# Reshaping a minibinder against a bacterial DUF4258 protein

The starting design is a helical, 93-residue minibinder that lies across strands, loops and a helix of its target, a bacterial DUF4258 domain-containing protein.

Target sequence: MDLEIYQKLCSKSKILWTQHCLQRMQERDISRADVKNGIATGEIIEDYPEDYPNPSCLIFGYNVNGQILHIVAGCDNINIYIITAYYPDTKKFEDDLKTRRKR

Starting binder: SRRYTRDELIALVKRIMEEKIEPVRERDPDAAEAMQSDDFIAMFVDPFAESFGKAGAVRVEPDGTITIDMAALEAQTGNPSARFMVLVLRDAQ

Computed backbone of the complex, before any changes:
């Protein structure tokens, strides 16, 4: 899935949020605006074409204050839906926060 | 055709998600938790009738139950969501 499709749908507010996702974002001090900015500034760093029920991806981007944000989102070409969002650390990603550590 | 409650469909989709979630859990436990949440699963179940209603495959009845015509749903070949739902519904029979 091309990042441009995610950005286009995001700019049109075609975003679905779940209460579960919103609750986790609140706990992490991540606003909806932070996620929208992360998609607008971001790049896809991992693709998950076999995810059920629709393909999803991991987006690396920046929150409204310029902090690095990871956003996991899926797309059915009508809406994007936010699976989760978090501030990454170096436990699972290398220092660039884009490259997943092996093993 | 067969008739389901909304809760029955949610339970069926949860079961297929449990079968497919381990690769997601290994890469991102947080994403796996989100994808197994009730409201995430409902996000796909609740519009299911709209997605396949034009083909006559899915109809929401006045009492809120959902009627699924399996032959019409199976005719949606090439739609991954339809294909997975057919598999789940066949195994539940």
């Amino acid at each position: 899935m091309d990042l441009e499709i995610y950005q286009k749908l995001c700019s049109k507010s075609k975003i679905l949020w779940t209460q579960h996702c919103l609750q986790r974002m609140q706990e992490r001090d991540i606003s909806r605006a932070d996620v929208k900015n992360g998609i607008a500034t971001g790049e896809i760093i991992e693709d998950y074409p076999e995810d059920y029920p629709n393909p999803s991806c991991l987006i690396f981007g920046y929150n409204v204050n310029g902090q690095i944000l990871h956003i996991v989102a899926g797309c059915d070409n009508i809406n994007i839906y936010i699976i989760t969002a978090y501030y990454p650390d170096t436990k699972k990603f290398e220092d660039d926060l884009k490259t997943r550590r092996k093993r | 055709s067969r008739r389901y409650t909304r809760d029955e469909l949610i339970a069926l989709v949860k079961r297929i998600m449990e079968e497919k979630i381990e690769p997601v859990r290994e890469r991102d436990p947080d994403a796996a938790e989100a994808m197994q949440s009730d409201d995430f699963i409902a996000m796909f179940v609740d519009p299911f009738a709209e997605s396949f209603g034009k083909a006559g495959a899915v109809r929401v009845e006045p009492d809120g139950t959902i009627t699924i015509d399996m032959a019409a749903l199976e005719a949606q070949t090439g739609n991954p969501s339809a294909r997975f739902m057919v598999l789940v519904l066949r195994d539940a029979q």

The binder's first helix rests against target Tyr52 and reaches target Asp51. Its second helix pairs Asp30 and Glu33 with target Arg28 and Arg24, while its third lays Phe40, Met43 and Phe44 on a largely hydrophobic patch around target Tyr81.

All structures and binding changes here come from computational prediction, not measurement. Each step makes substitutions in the parent sequence, the best binder so far, and is judged against it.

## Step 1: Pro23Ala

Binder Pro23, in the first helix, has no lasting contact with the target. Replacing it is predicted to be helpful, and Ala23 is carried forward. Alanine makes no steady contact either, so the benefit is probably indirect: removing proline may regularize the helix, whose Met17 now reaches target Pro53.

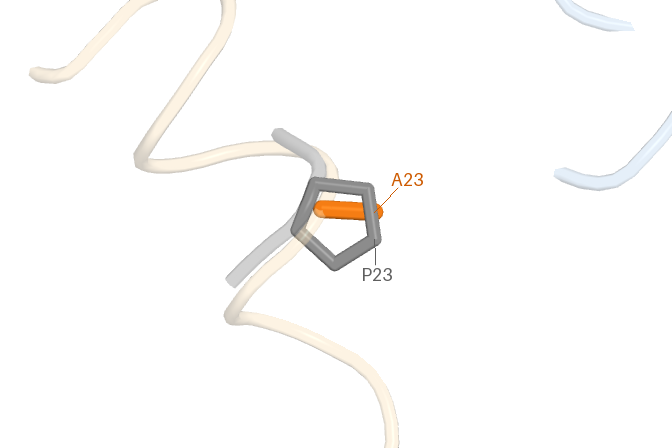
Pro23Ala, with the old side chain gray and the new one orange; target residues, otherwise blue, are too distant to appear. Only one of the repeated predictions is pictured each time, with dashes for its possible hydrogen bonds; the description keeps to bonds found in a majority of the models.

## Step 2: Arg27Pro

Binder Arg27 lies against target Tyr48, forms a salt bridge with target Asp51 and hydrogen-bonds to the backbone of target Arg100, despite their like charges. With proline, predicted binding is reduced. Pro27 only grazes target Lys92, and binder Asp28 loses target Tyr86. The missing arginine contacts are a likely cause, perhaps compounded by helix distortion.

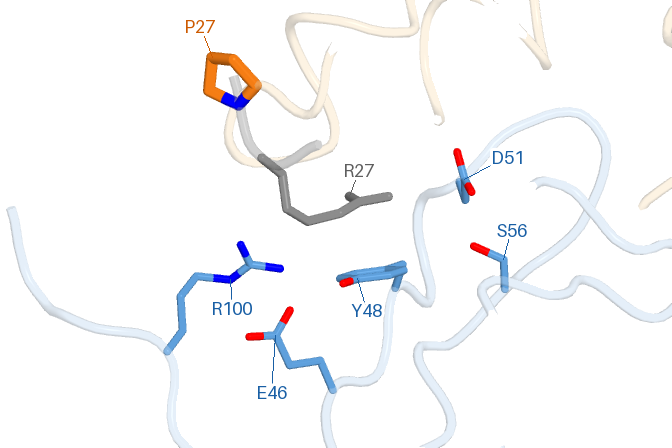
Arg27Pro beside target Tyr48, Asp51 and Arg100.

## Step 3: Arg27Asp + Ser37Ala

The parent's Arg27 spans target Tyr48, Asp51 and Arg100, while its loop residue Ser37 touches target His20. The pair is predicted to be deleterious. Ala37 keeps the histidine contact. Asp27 forms a salt bridge with target Arg100, but gives up arginine's other partners and approaches the negative target Glu46. An acid may suit this site poorly, although the two effects are not separated.

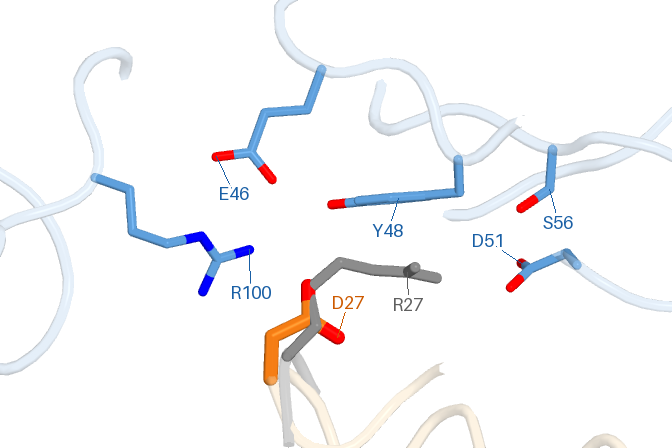
Arg27Asp among target Glu46, Tyr48, Asp51 and Arg100.

## Step 4: Lys20Met + Val24Asn

In the binder's first helix, Lys20 leans on target Tyr52 and Val24 brushes target Asp51. The result is a predicted loss. Met20 touches both target residues and Asn24 remains peripheral, while binder Pro80 and Ser81 lose their contacts with target Pro55 and Asn54. Removing a positive charge near an acid may contribute, but neither substitution is tested alone.

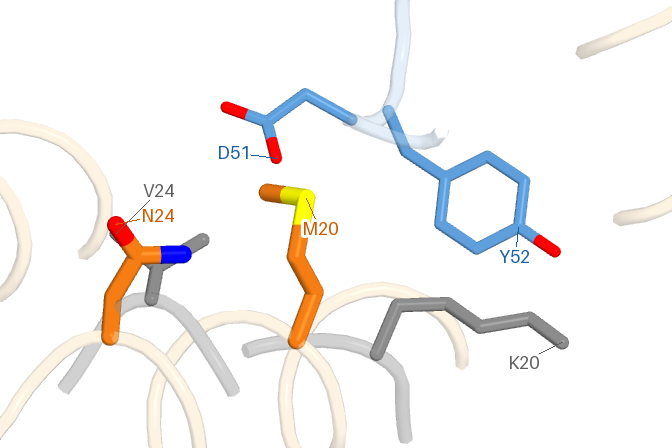
Lys20Met + Val24Asn near target Asp51 and Tyr52.

## Step 5: Met43Gln + Asn79Arg

Binder Met43 covers target Leu16, Trp17, Thr18 and Tyr81, and binder Asn79, in a loop, hydrogen-bonds to the backbone of target Asp76. Predicted binding is unchanged, so the parent stays. Gln43 retains most of the packing and bonds to the backbone of target Trp17, while Arg79 rests against target Ile78. These exchanges may roughly balance.

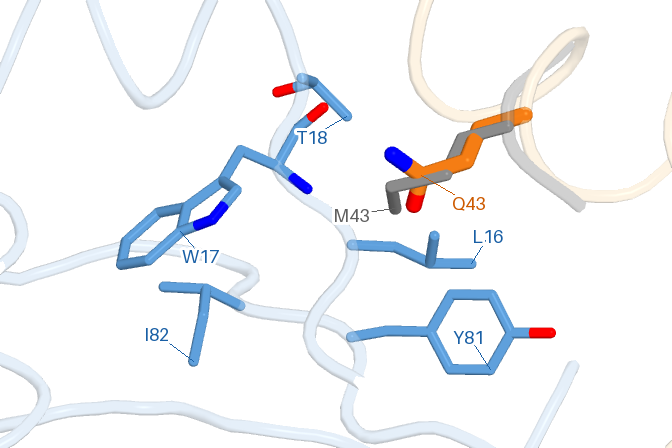
Met43Gln with target Leu16, Trp17, Thr18 and Tyr81.

## Step 6: Gln36Met

Gln36, in the binder's second helix, has no consistent target partner. The substitution is predicted to be neutral and is not kept. Methionine finds no partner either, so its hydrophobic surface probably adds nothing to the interface.

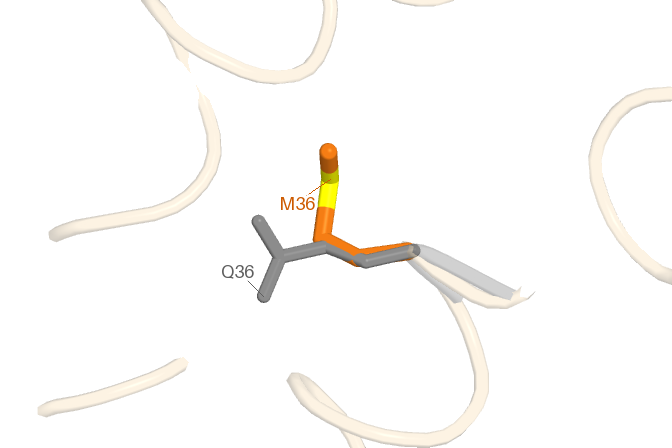
Gln36Met, with no target residue near enough to draw.

## Step 7: Met17Phe + Met43Gln

Binder Met17 contacts target Tyr52 and Pro53, and binder Met43 sits on target Leu16, Trp17, Thr18 and Tyr81. Together the substitutions are predicted to be harmful. Phe17 keeps the same partners, but Gln43 only skims its patch, and binder Met35 leaves target Ile83. Since Gln43 is tolerated in step 5, the bulky ring may be unsettling the fit, though its effect is not isolated.

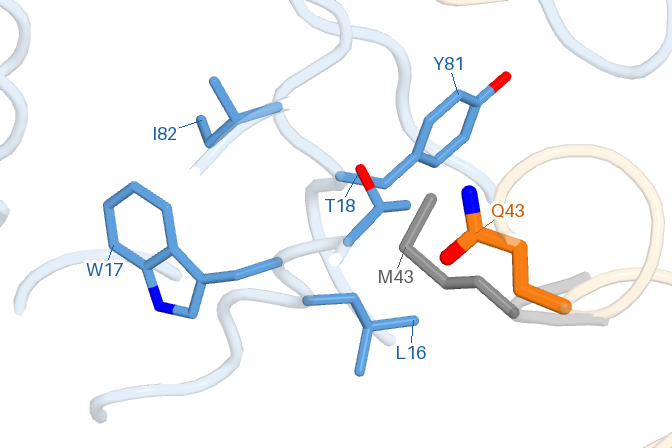
Met43Gln facing target Leu16, Trp17, Thr18 and Tyr81.

## Step 8: Glu19Lys + Met35Lys

Glu19, in the binder's first helix, makes no stable target contact, while Met35, in its second, touches target Ile83. Predicted binding is improved, and both lysines enter the parent sequence. Lys35 keeps the isoleucine contact and adds a salt bridge to target Asp51 and a hydrogen bond to the backbone of target Tyr52. Lysine's long stem and charged tip plausibly suit this mixed site. Lys19 has no partner, but its charge reversal could also contribute.

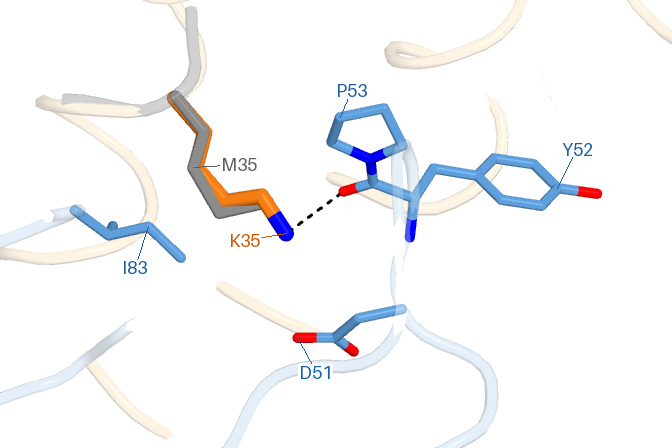
Met35Lys with target Asp51, Tyr52, Pro53 and Ile83.

## Step 9: Ala55Lys

Ala55 occupies a binder loop without steady target contact. Lysine here brings a large predicted loss. It also has no partner, and binder Asp28 loses its hydrogen bond to target Tyr86. The contacts do not explain so large an effect.

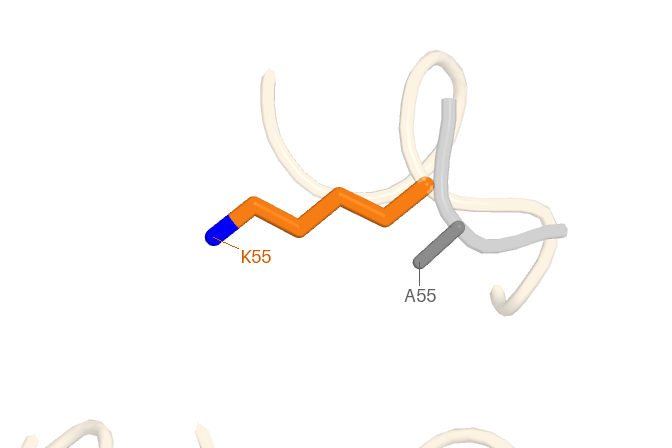
Ala55Lys, with the old binder laid onto the new pose and no target residue close enough to show.

## Step 10: Lys35Leu

Binder Lys35 engages target Asp51, the Tyr52 backbone and Ile83. Leucine is predicted to be deleterious. It preserves only the packing against target Ile83, and binder Ile16, Lys20 and Met43 each lose a contact. In this parent, the missing polar bonds and the wider loosening may together explain the cost.

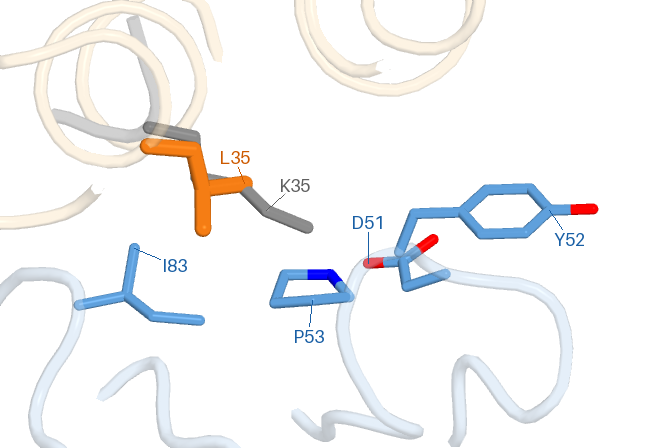
Lys35Leu beside target Asp51, Tyr52 and Ile83.

## Step 11: Asp30Tyr + Asp39Gln

Binder Asp30 forms a salt bridge with target Arg28 and a hydrogen bond with target Thr84. Binder Asp39, in the third helix, touches target Thr18 and bonds to the backbone of target Gln19 and His20. Predicted binding is sharply reduced. The variant cannot be placed reliably, so its contacts are unknown. Losing either acidic anchor, or both, could be responsible.

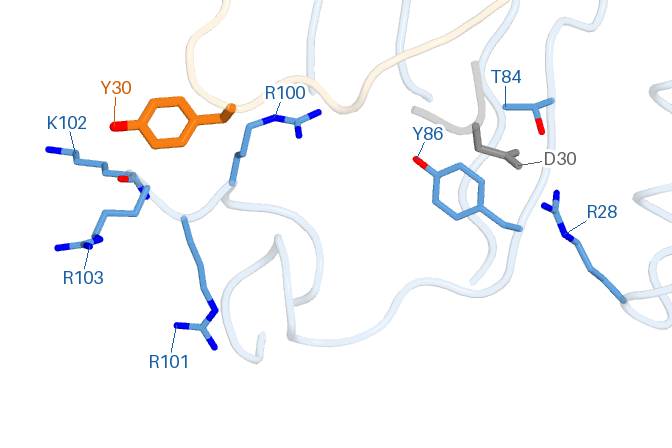
Asp30Tyr, laid onto the parent's pose, near target Arg28, Thr84 and Tyr86.

## Step 12: Pro47Ala

Pro47, in the binder's third helix, makes only glancing contact with target Leu16. Alanine is predicted to be beneficial and joins the parent sequence. Both Ala47 and binder Phe40 now settle against target Tyr81. Restoring a backbone NH may let the helix fit this patch more closely.

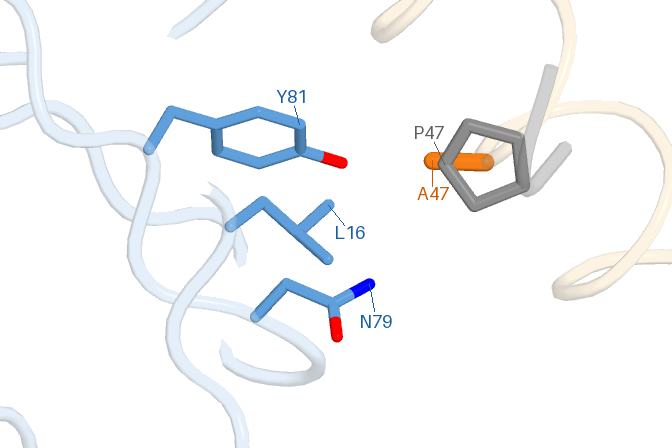
Pro47Ala with target Leu16, Asn79 and Tyr81.

## Step 13: Pro80Thr

Pro80, in the binder's fifth helix, nestles against target Asn54, Pro55 and Asp76. Threonine is predicted to be harmless, but offers no gain and is not adopted. It still touches target Pro55, and a hydrogen bond to target Asn54 may offset the lost packing.

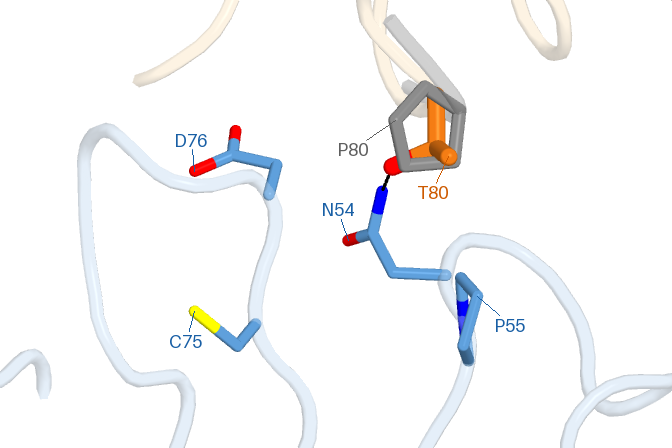
Pro80Thr among target Asn54, Pro55 and Asp76.

## Step 14: Asp39Ser

Binder Asp39 contacts target Thr18 and His20 and bonds to the backbone of target Gln19 and His20. This single substitution is predicted to be very harmful, and no trustworthy pose emerges. Aspartate probably caps the start of the target helix, where exposed backbone NH groups favor a negative charge. Neither serine nor the glutamine of step 11 supplies one.

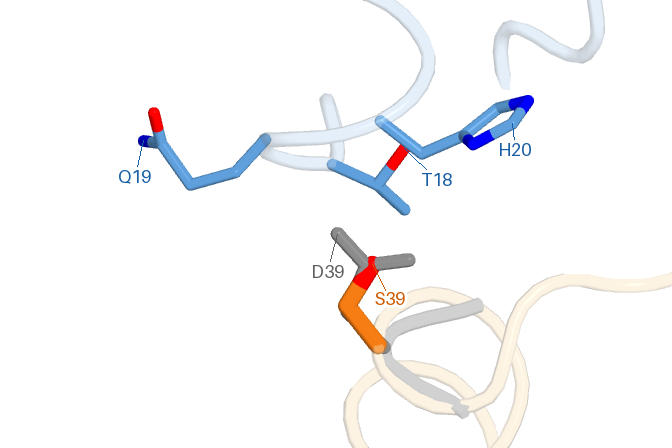
Asp39Ser, laid onto the parent's pose, beside target Thr18, Gln19 and His20.

## Step 15: Phe40Tyr

Binder Phe40 sits among target Thr18, Pro53, Tyr81 and Ile83. Tyrosine leaves predicted binding unchanged, and the parent is retained. The new ring keeps all but the proline contact, suggesting that the hydroxyl is accommodated but adds little.

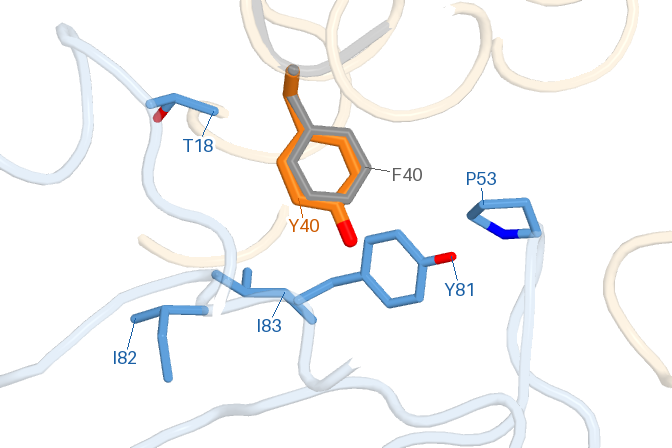
Phe40Tyr with target Thr18, Pro53, Tyr81 and Ile83.

## Step 16: Lys35Leu

In the parent that now carries Ala47, Lys35 still engages target Asp51, Tyr52 and Ile83. This time leucine is predicted to be neutral, and lysine stays. Leu35 again touches only target Ile83, but binder Met43 keeps its contacts and binder Leu87 gains target Tyr52. The value of lysine's polar bonds seems to depend on the surrounding packing.

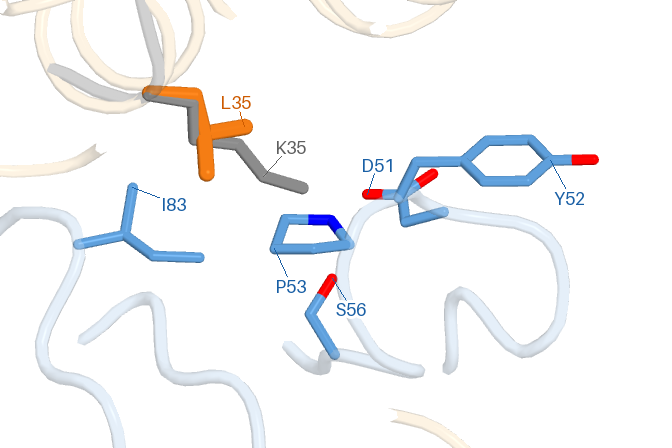
Lys35Leu near target Asp51, Tyr52, Pro53 and Ile83.

## What this target wants from a binder

The best design carries Glu19Lys + Pro23Ala + Met35Lys + Pro47Ala. Its predicted binding is greatly improved over the start, and its interface is modelled with confidence.

Final binder: SRRYTRDELIALVKRIMEKKIEAVRERDPDAAEAKQSDDFIAMFVDAFAESFGKAGAVRVEPDGTITIDMAALEAQTGNPSARFMVLVLRDAQ

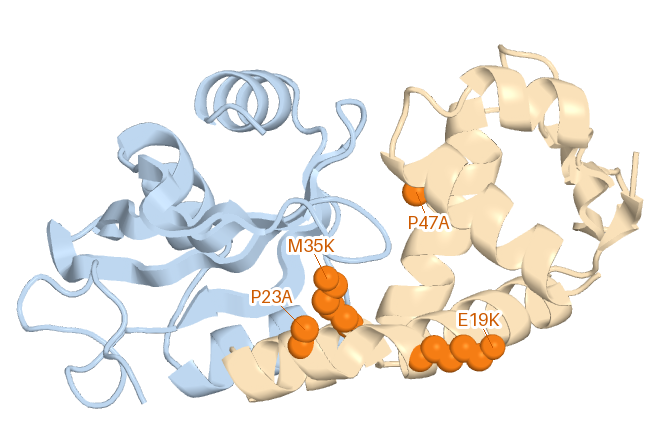
The final complex, with the target pale blue, the binder pale orange and the side chains that differ from the start as orange spheres.

The predictions most clearly favor aspartate at binder position 39, facing the backbone of target Gln19 and His20, and arginine at 27, beside target Tyr48 and Asp51. Binder Asp30 and Glu33 complement the target's arginines, although neither is tested alone. Lysine suits binder position 35, but its advantage over leucine depends on context.

The patch around target Tyr81 and Ile83 is modelled best with an aromatic ring at binder position 40, supported by Met43, Phe44 and Ala47. Binder Met17, Lys20 and Phe84 surround target Tyr52. The predictions favor avoiding proline at helical positions 23, 27 and 47, lysine at loop position 55, and the loss of charge at position 39.